# Shaping a minibinder against a Stenotrophomonas nucleoside monophosphate kinase

The starting design was a helical minibinder of 75 residues, set against a largely helical patch on a nucleoside monophosphate kinase from Stenotrophomonas.

Target sequence: MKPDRQLVCVLGAPGTGKGTQGKLLASYLQGVHVSVGDLIRESEAAGRRVPKDRKTKLADTAATMELIMAAAGDVAGTVVLDGFPRHASQVEALLAMPWPCRTAIDLRVTFPVAFARMKGRGRDGEDPGRIAQRHTMHDINRPGLEVALAAARIALVPVDGEGTVDEVQNLCRNVIHSYCG

Starting binder: MSFKFDDDLDLEDLADELIEAFSEYEKEGISEDEFREFLDKVFKKYRERRDEIDEDEVRYLKLLAEYIMEIVRAQ

This is the structural model for those sequences.
Amino acid sequence: MKPDRQLVCVLGAPGTGKGTQGKLLASYLQGVHVSVGDLIRESEAAGRRVPKDRKTKLADTAATMELIMAAAGDVAGTVVLDGFPRHASQVEALLAMPWPCRTAIDLRVTFPVAFARMKGRGRDGEDPGRIAQRHTMHDINRPGLEVALAAARIALVPVDGEGTVDEVQNLCRNVIHSYCG
Amino acid sequence: MSFKFDDDLDLEDLADELIEAFSEYEKEGISEDEFREFLDKVFKKYRERRDEIDEDEVRYLKLLAEYIMEIVRAQ
């Protein structure tokens, strides 16, 4: 039996748990988790700078697409894509992927909770000012992204990300069962 | 407190100036009211030095300042 190809996006501001939930969801769906943030960091650590779009300040869409396609390979089932799209201009690229996307999970936490999580993880770049800047960019880009996703008929489904890892994962799985069949 | 402001700064440079000012605030330990007054001066100088105000730039800087103030109040 061949699983149907699908792409599920996991979105949210920094510190909302996208990576944790995306990894667990991919395991549950017997698919592949692709973290765009990790791919960019790994590329740059290997000496391959990822160009930035001057207007959005995000990684160049074409370069990002190359990284995603290389990481996902020829997966016949589900790809769980974490951290993409983040701007309206990236939705067309999302639609060009060989995995149809009907659903984007939108992890929601309040800024104080997200900020505390980012400080507690010991991650590089825990500079409070840079955390504020990343949240600002997320909020600035979000309204256009929502319009573009709606126009593409991709359901952007809010999930309360402030519970335990297991509680949030159960909510994510409920979204998949409701929207992806 | 040290803060640099230049008439020719683009949006990324202005954001960096705000973040640098916040770093100086944290180091020097000035009050929330003093930091808020500092932010007001930055926005005033921005408006005085631009031939044309870009509403998207103002919105970005205001939102960044709001997140910074949330961090300040939590300390």
């Amino acid at each position: 039996m061949k699983p149907d190809r699908q792409l599920v996006c996991v979105l949210g501001a920094p510190g909302t748990g996208k990576g944790t939930q995306g990894k667990l969801l991919a395991s549950y769906l017997q698919g592949v988790h692709v973290s765009v943030g990790d791919l960019i960091r790994e590329s740059e650590a290997a000496g391959r700078r990822v160009p930035k779009d001057r207007k959005t300040k995000l990684a160049d869409t074409a370069a990002t697409m190359e990284l995603i396609m290389a990481a996902a390979g020829d997966v016949a089932g589900t790809v769980v894509l974490d951290g993409f799209p983040r701007h309206a201009s990236q939705v067309e690229a999302l639609l060009a992927m060989p995995w149809p996307c009907r659903t984007a999970i939108d992890l929601r936490v309040t800024f104080p909770v997200a900020f505390a999580r980012m400080k507690g993880r010991g991650r590089d770049g825990e500079d409070p000012g840079r955390i504020a800047q990343r949240h600002t960019m997320h909020d600035i880009n979000r309204p256009g992204l929502e319009v573009a996703l709606a126009a593409a008929r991709i359901a952007l489904v809010p999930v309360d990300g402030e519970g335990t890892v297991d509680e949030v994962q159960n909510l994510c799985r409920n979204v998949i069962h409701s929207y992806c069949g | 407190m040290s803060f640099k402001f230049d008439d020719d700064l683009d949006l990324e440079d202005l954001a960096d100036e705000l973040i640098e000012a916040f770093s100086e605030y944290e180091k020097e330990g000035i009050s929330e009211d003093e930091f808020r007054e500092f932010l007001d001066k930055v926005f005033k100088k921005y408006r005085e030095r631009r031939d044309e105000i870009d509403e998207d730039e103002v919105r970005y800087l205001k939102l960044l300042a709001e997140y910074i103030m949330e961090i300040v109040r939590a300390q």

Binder helix 3 supplied most of the interface. Its R59, Y60, L63, L64 and Y67 lay along the target helix spanning A132 to I140, while E70 and I71 reached the target's F111. From helix 1, I19 and F22 covered the target's P128/G129 region, and E12 formed a salt bridge with target K57.

Every structure and outcome here was predicted computationally, and none was tested by experiment. Each variant was built on the current lead, initially this design, and compared with it. Substitutions always refer to the binder.

## Helix 3 and the target's A132 to I140 face

The first variant was D16W/R59V/L63T/L64T. D16 had no stable partner, R59 touched target I140, and the two leucines together covered A132, Q133, T136, D139 and I140. Predicted engagement with the target faded sharply, and no reliable binding pose emerged. Threonine is smaller, more polar and less suited to a helix than leucine, so the central packing may have suffered, although the substitutions could not be judged separately.

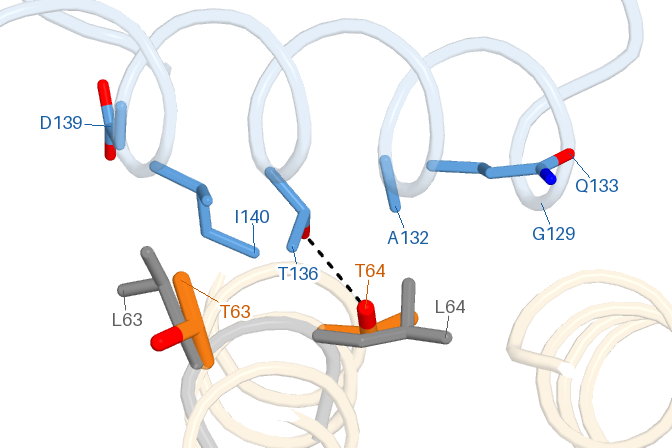
L64T and L63T near target A132, Q133, T136, D139 and I140, with old side chains gray, new ones orange and target residues blue. Each close-up shows one of several predicted models, with close polar atoms joined by dashes; only those that persist from model to model count as bonds in the text.

E12H/L64I changed both the salt-bridging glutamate and the leucine resting on target A132, Q133 and T136. Modelled binding was greatly diminished, and the binder could not be placed with confidence. Histidine lacks the negative charge that suits K57, and isoleucine branches closer to the backbone than leucine. Either could have mattered.

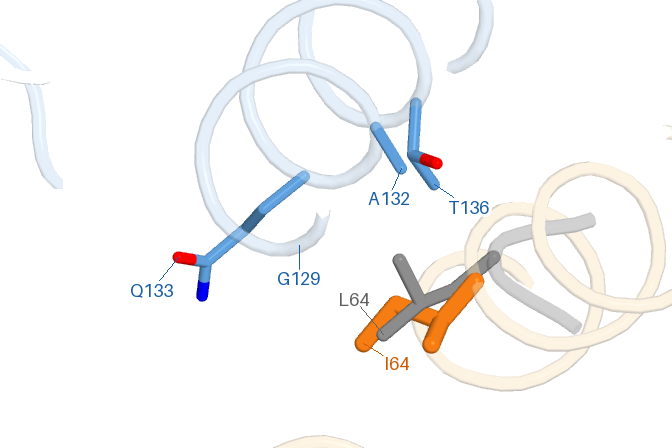
L64I, overlaid on the earlier design's pose, beside target G129, A132, Q133 and T136.

E12V/E70P replaced the partner of target K57 and a glutamate lying against F111. Predicted affinity decreased. Neither new residue held a steady contact, and L64, Y67 and I71 each lost some packing, despite gains at F22 and S23. Proline cannot donate a backbone hydrogen bond and may have distorted helix 3, adding to the loss of the salt bridge.

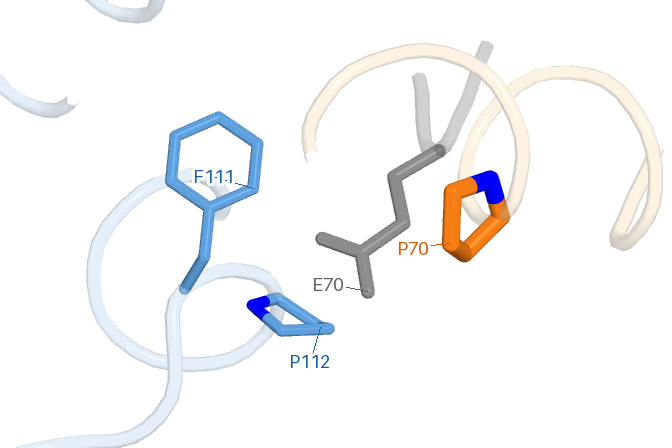
E70P beside target F111 and P112.

In Y60H/L63M, the original tyrosine had hydrogen-bonded to target Q133 and touched T136, M137 and I140, while the leucine met T136, D139 and I140. Engagement likely remained steady, and the lead was unchanged. H60 kept the hydrogen bond, and both new residues still reached I140, though neither reached T136. This end of the interface appeared to tolerate some reshaping.

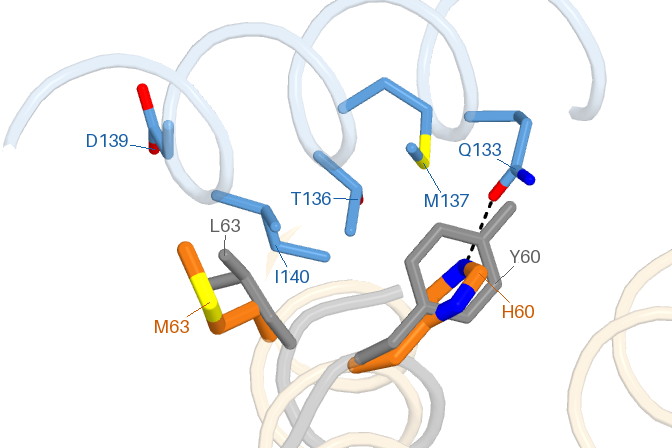
Y60H and L63M with target Q133, T136, M137, D139 and I140.

## Around the target's P128 and G129

D16E/I19Q/F22W/R59I altered the unpartnered D16, the I19/F22 pair over target G129 and P128, and the arginine beside I140. Binding was predicted to be much weaker, with no dependable pose. Proline and glycine offer a compact surface with no polar side chains, which may suit neither glutamine nor bulky tryptophan, but this remained conjecture without a structure to trust.

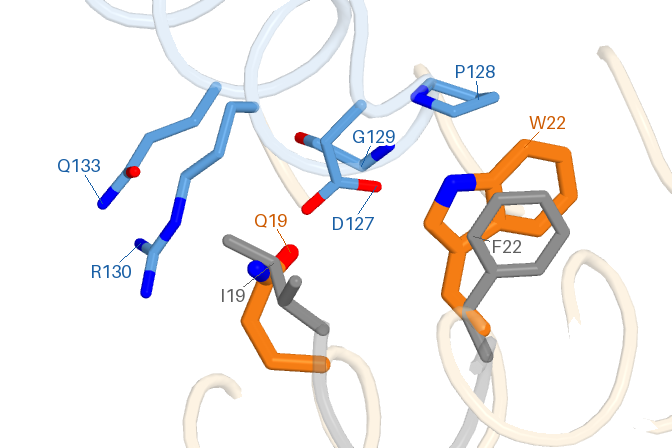
I19Q and F22W, overlaid on the earlier design's pose, near target D127, P128, G129, R130 and Q133.

F22L/I71Y changed two residues flanking target P128, with F22 also touching G129 and I71 also touching F111 and F115. Computed affinity fell. Y71 retained the isoleucine's partners, but L22 no longer reached G129, and both the E12 salt bridge and L64's contact with T136 disappeared. Shrinking one side chain while enlarging the other may have shifted the binder.

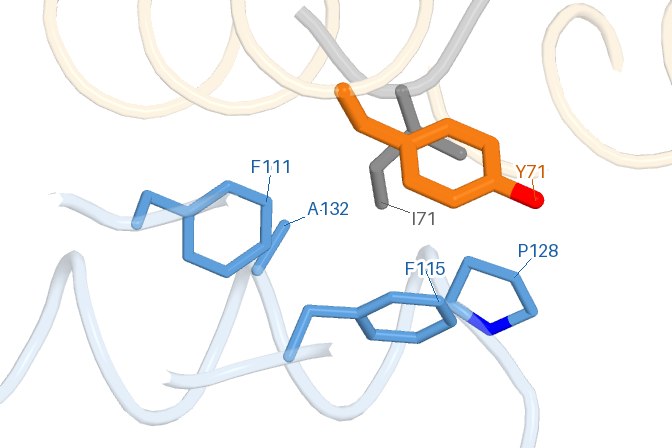
I71Y among target F111, F115, P128 and A132.

## Central packing and its surroundings

E12S/L64R again replaced the partner of target K57 and the leucine over A132, Q133 and T136. Predicted engagement dropped steeply, leaving no credible pose. A long, charged arginine would be hard to accommodate in a closely packed position, and serine could not preserve the salt bridge.

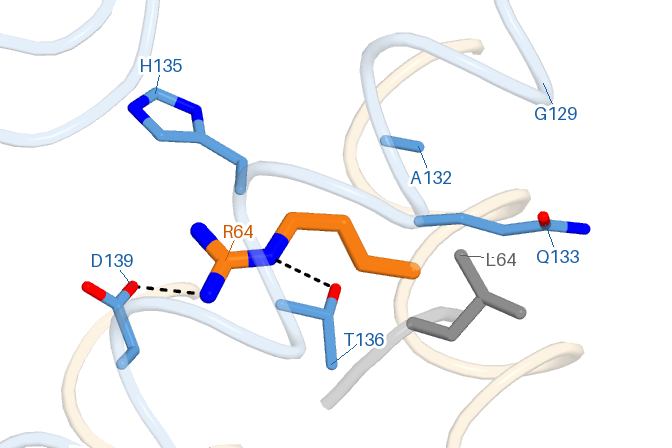
L64R near target A132, Q133, H135, T136 and D139.

Y25L/I68M involved a tyrosine with no steady target contact and an isoleucine that only grazed target A132. Modelled binding was enhanced, and this variant became the current lead. The new side chains made no additional contacts themselves, so the explanation was not direct. Elsewhere, S23 gained a hydrogen bond to target D127 and E26 met P128, while L64 lost T136. Altered packing within the binder may have repositioned helix 1.

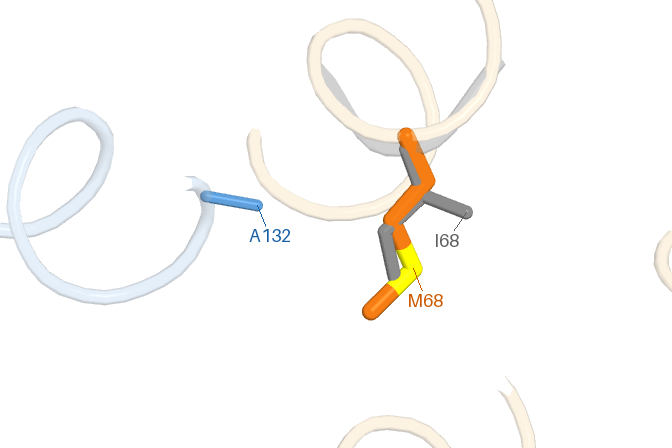
I68M beside target A132.

## The F111/F115 patch and D139

E70L/I71R replaced the glutamate against target F111 and the isoleucine nestled among F111, F115 and P128. Predicted affinity decreased greatly. L70 still touched F111, but R71 lost P128, and F22 and Y67 also gave up contacts. A new salt bridge from E26 to target K119 did not compensate. Placing a charge in this hydrophobic patch was a plausible cause.

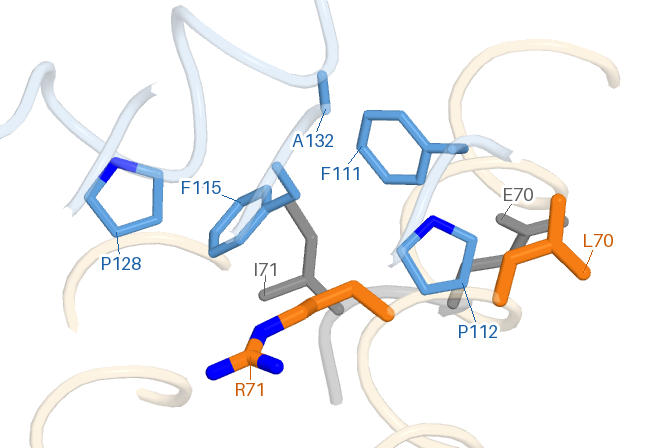
I71R and E70L with target F111, P112, F115, P128 and A132.

L63R/I71L changed a leucine that now touched only target I140, together with the same isoleucine. Engagement likely faded. R63 met T136 and formed a salt bridge with D139, while L71 kept all the isoleucine's partners. The contacts did not explain the decline, a reminder that an added salt bridge guarantees nothing.

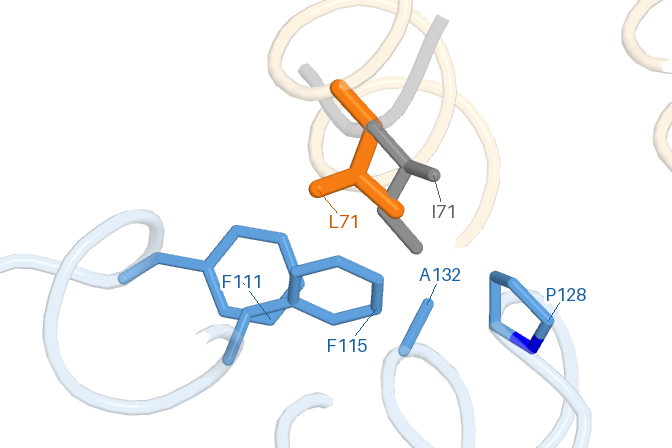
I71L against target F111, F115, P128 and A132.

L63K/A74L replaced that same leucine and an alanine with no regular target contact. Computed binding improved, and both substitutions entered the current lead. K63 lay against T136 and paired with the negatively charged D139, while L74 reached F111, P112 and F115. Y60 lost its hydrogen bond to Q133. Since arginine had made a similar salt bridge without an overall gain, the wider hydrophobic coverage by L74 was an attractive explanation, though it was not isolated.

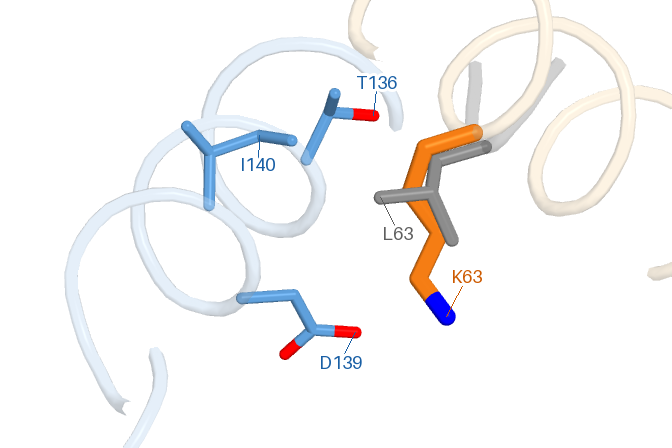
L63K beside target T136, D139 and I140.

## Along the target helix

D56E/Y60D changed an aspartate away from the target and a tyrosine now resting on target T136 and M137. Predicted affinity was maintained, and the lead stayed as it was. E56 remained unengaged and D60 touched I140, while R59 lost I140 and K63 lost its salt bridge. Neither the aromatic ring nor that ion pair seemed essential.

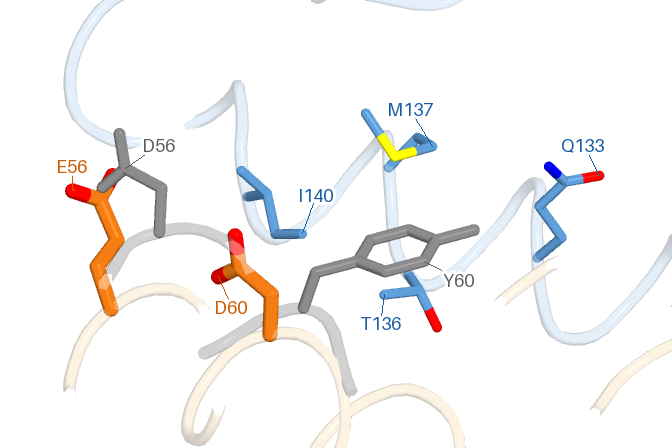
Y60D and D56E near target Q133, T136, M137 and I140.

F22H/R59K/K63R/L64I altered the binder's contacts with target P128/G129, I140, T136/D139 and A132/Q133/T136, respectively. Modelled engagement weakened severely. H22 lost G129 and K59 only brushed I140, yet R63 kept the salt bridge, and I64 retained its partners and added a backbone hydrogen bond to T136. A more polar ring at position 22 or a poorer fit at 64 may have contributed, but these modest contact changes hardly explained so large a decline.

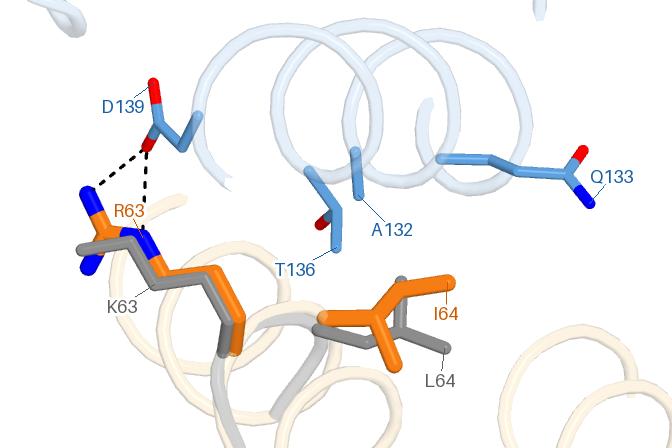
L64I and K63R with target A132, Q133, T136 and D139.

In I19V/Y60D/Y67R/M68Y, I19 had covered target G129 and Q133, Y60 had met T136 and M137, and M68 had skimmed A132. Y67 had spanned F111, A132, H135, T136 and D139, hydrogen-bonding to the last. Predicted binding was greatly diminished. R67 formed a salt bridge with D139 but lost H135 and T136. V19 lost G129, which Y68 now touched along with A132, and D60 moved to I140. Since Y60D had been tolerated, loss of the broad ring at 67 or crowding at 68 seemed likelier causes.

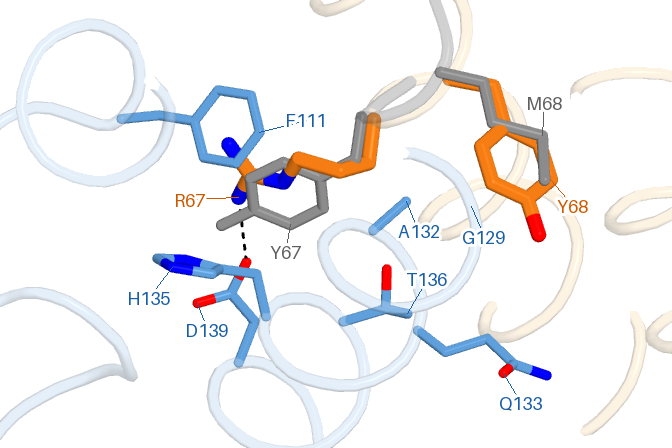
Y67R and M68Y near target F111, G129, A132, H135, T136 and D139.

R59N/L64F replaced the arginine against target I140 and the central leucine over A132, Q133 and T136. Computed affinity dropped substantially. Both new residues kept those partners, although K63 lost T136. The larger, rigid phenylalanine may have fitted poorly, but the contacts alone did not establish this.

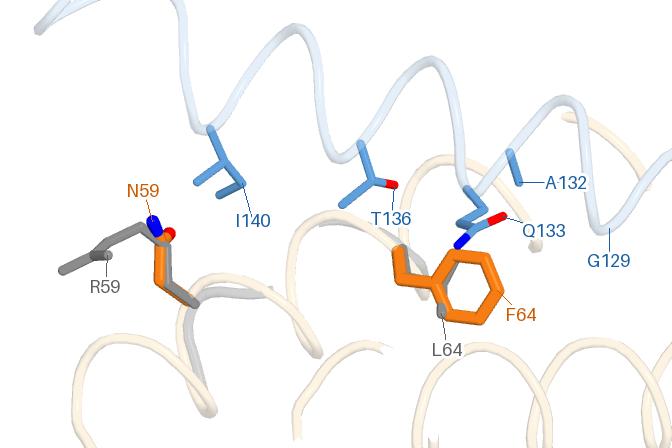
L64F and R59N against target A132, Q133, T136 and I140.

## Helix 1 and the target's R54 to K57 loop

A15M/I19V/Y60D/E70A changed an unengaged alanine, the isoleucine over target G129 and Q133, the tyrosine on T136 and M137, and the glutamate on F111. Engagement likely intensified, and all these substitutions passed into the current lead. M15 reached M137, V19 and A70 kept their predecessors' partners, and D60 touched I140. E12 now lay against target R54 and K55, and D13 formed a salt bridge with R54, while R59, I71 and L74 each shed some packing. Methionine may have taken over the tyrosine's role at M137 and helped seat helix 1 near the basic loop.

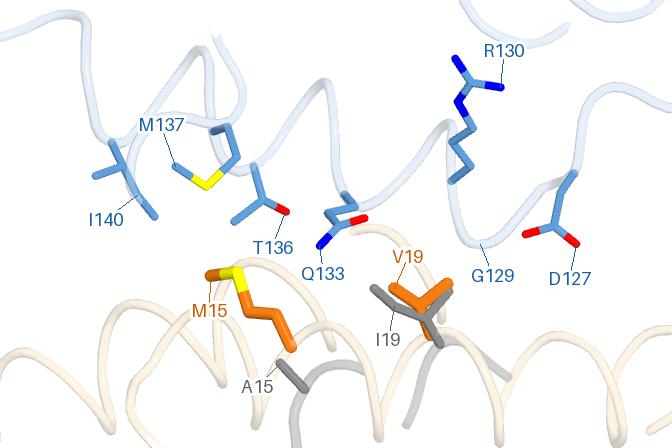
I19V and A15M near target G129, Q133, T136 and M137.

E12P/R49K replaced the glutamate against target R54 and K55 and a helix 2 arginine with no lasting target contact. Predicted binding was essentially unaffected, so neither substitution was retained. P12 touched the same residues, and K49 stayed clear of the target. In this arrangement position 12 apparently needed no charge, and proline was probably acceptable because it sat near the start of a helix.

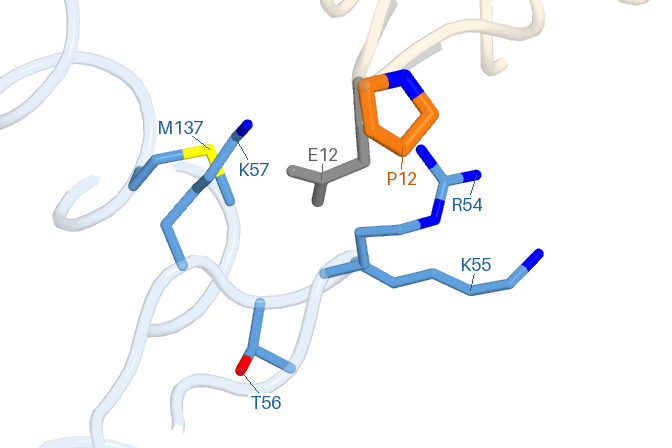
E12P beside target R54, K55, T56 and K57.

## What the interface asks of a binder

The best design carried A15M/I19V/Y25L/Y60D/L63K/I68M/E70A/A74L. It was predicted to bind far better than the starting design, with a confidently modelled interface.

Final binder: MSFKFDDDLDLEDLMDELVEAFSELEKEGISEDEFREFLDKVFKKYRERRDEIDEDEVRDLKKLAEYMMAIVRLQ

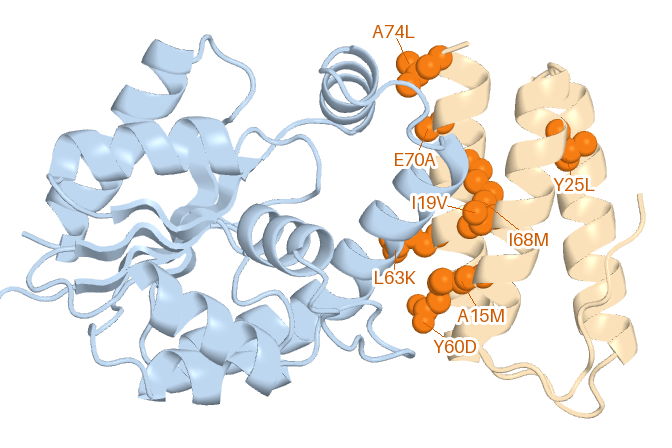
The final complex, with the target pale blue, the binder pale orange and side chains that differ from the start shown as orange spheres.

The predictions favored a hydrophobic center on binder helix 3: leucine at 64 over target A132, Q133 and T136, tyrosine at 67 with its ring spread across the site and a hydrogen bond to D139, and isoleucine at 71 among F111, F115 and P128. Leucine at 74 extended this coverage to P112. Every variant that replaced L64, Y67 or I71 fared worse, although each also carried other substitutions.

On helix 1, the favored arrangement placed phenylalanine at 22 over target P128 and G129, a compact aliphatic residue at 19, and methionine at 15 against M137. Polar residues lined the edges. S23 hydrogen-bonded to D127, D10 and D13 paired with R54, and D16 paired with K57 while hydrogen-bonding to Q133. Binder positions 60, 63 and 70, and position 12 in the final arrangement, were more accommodating.

The predictions argued against charges at 64, 67 or 71, reshaping L64 or F22, and proline within helix 3. Above all, they favored preserving close hydrophobic packing over trading it for a new salt bridge.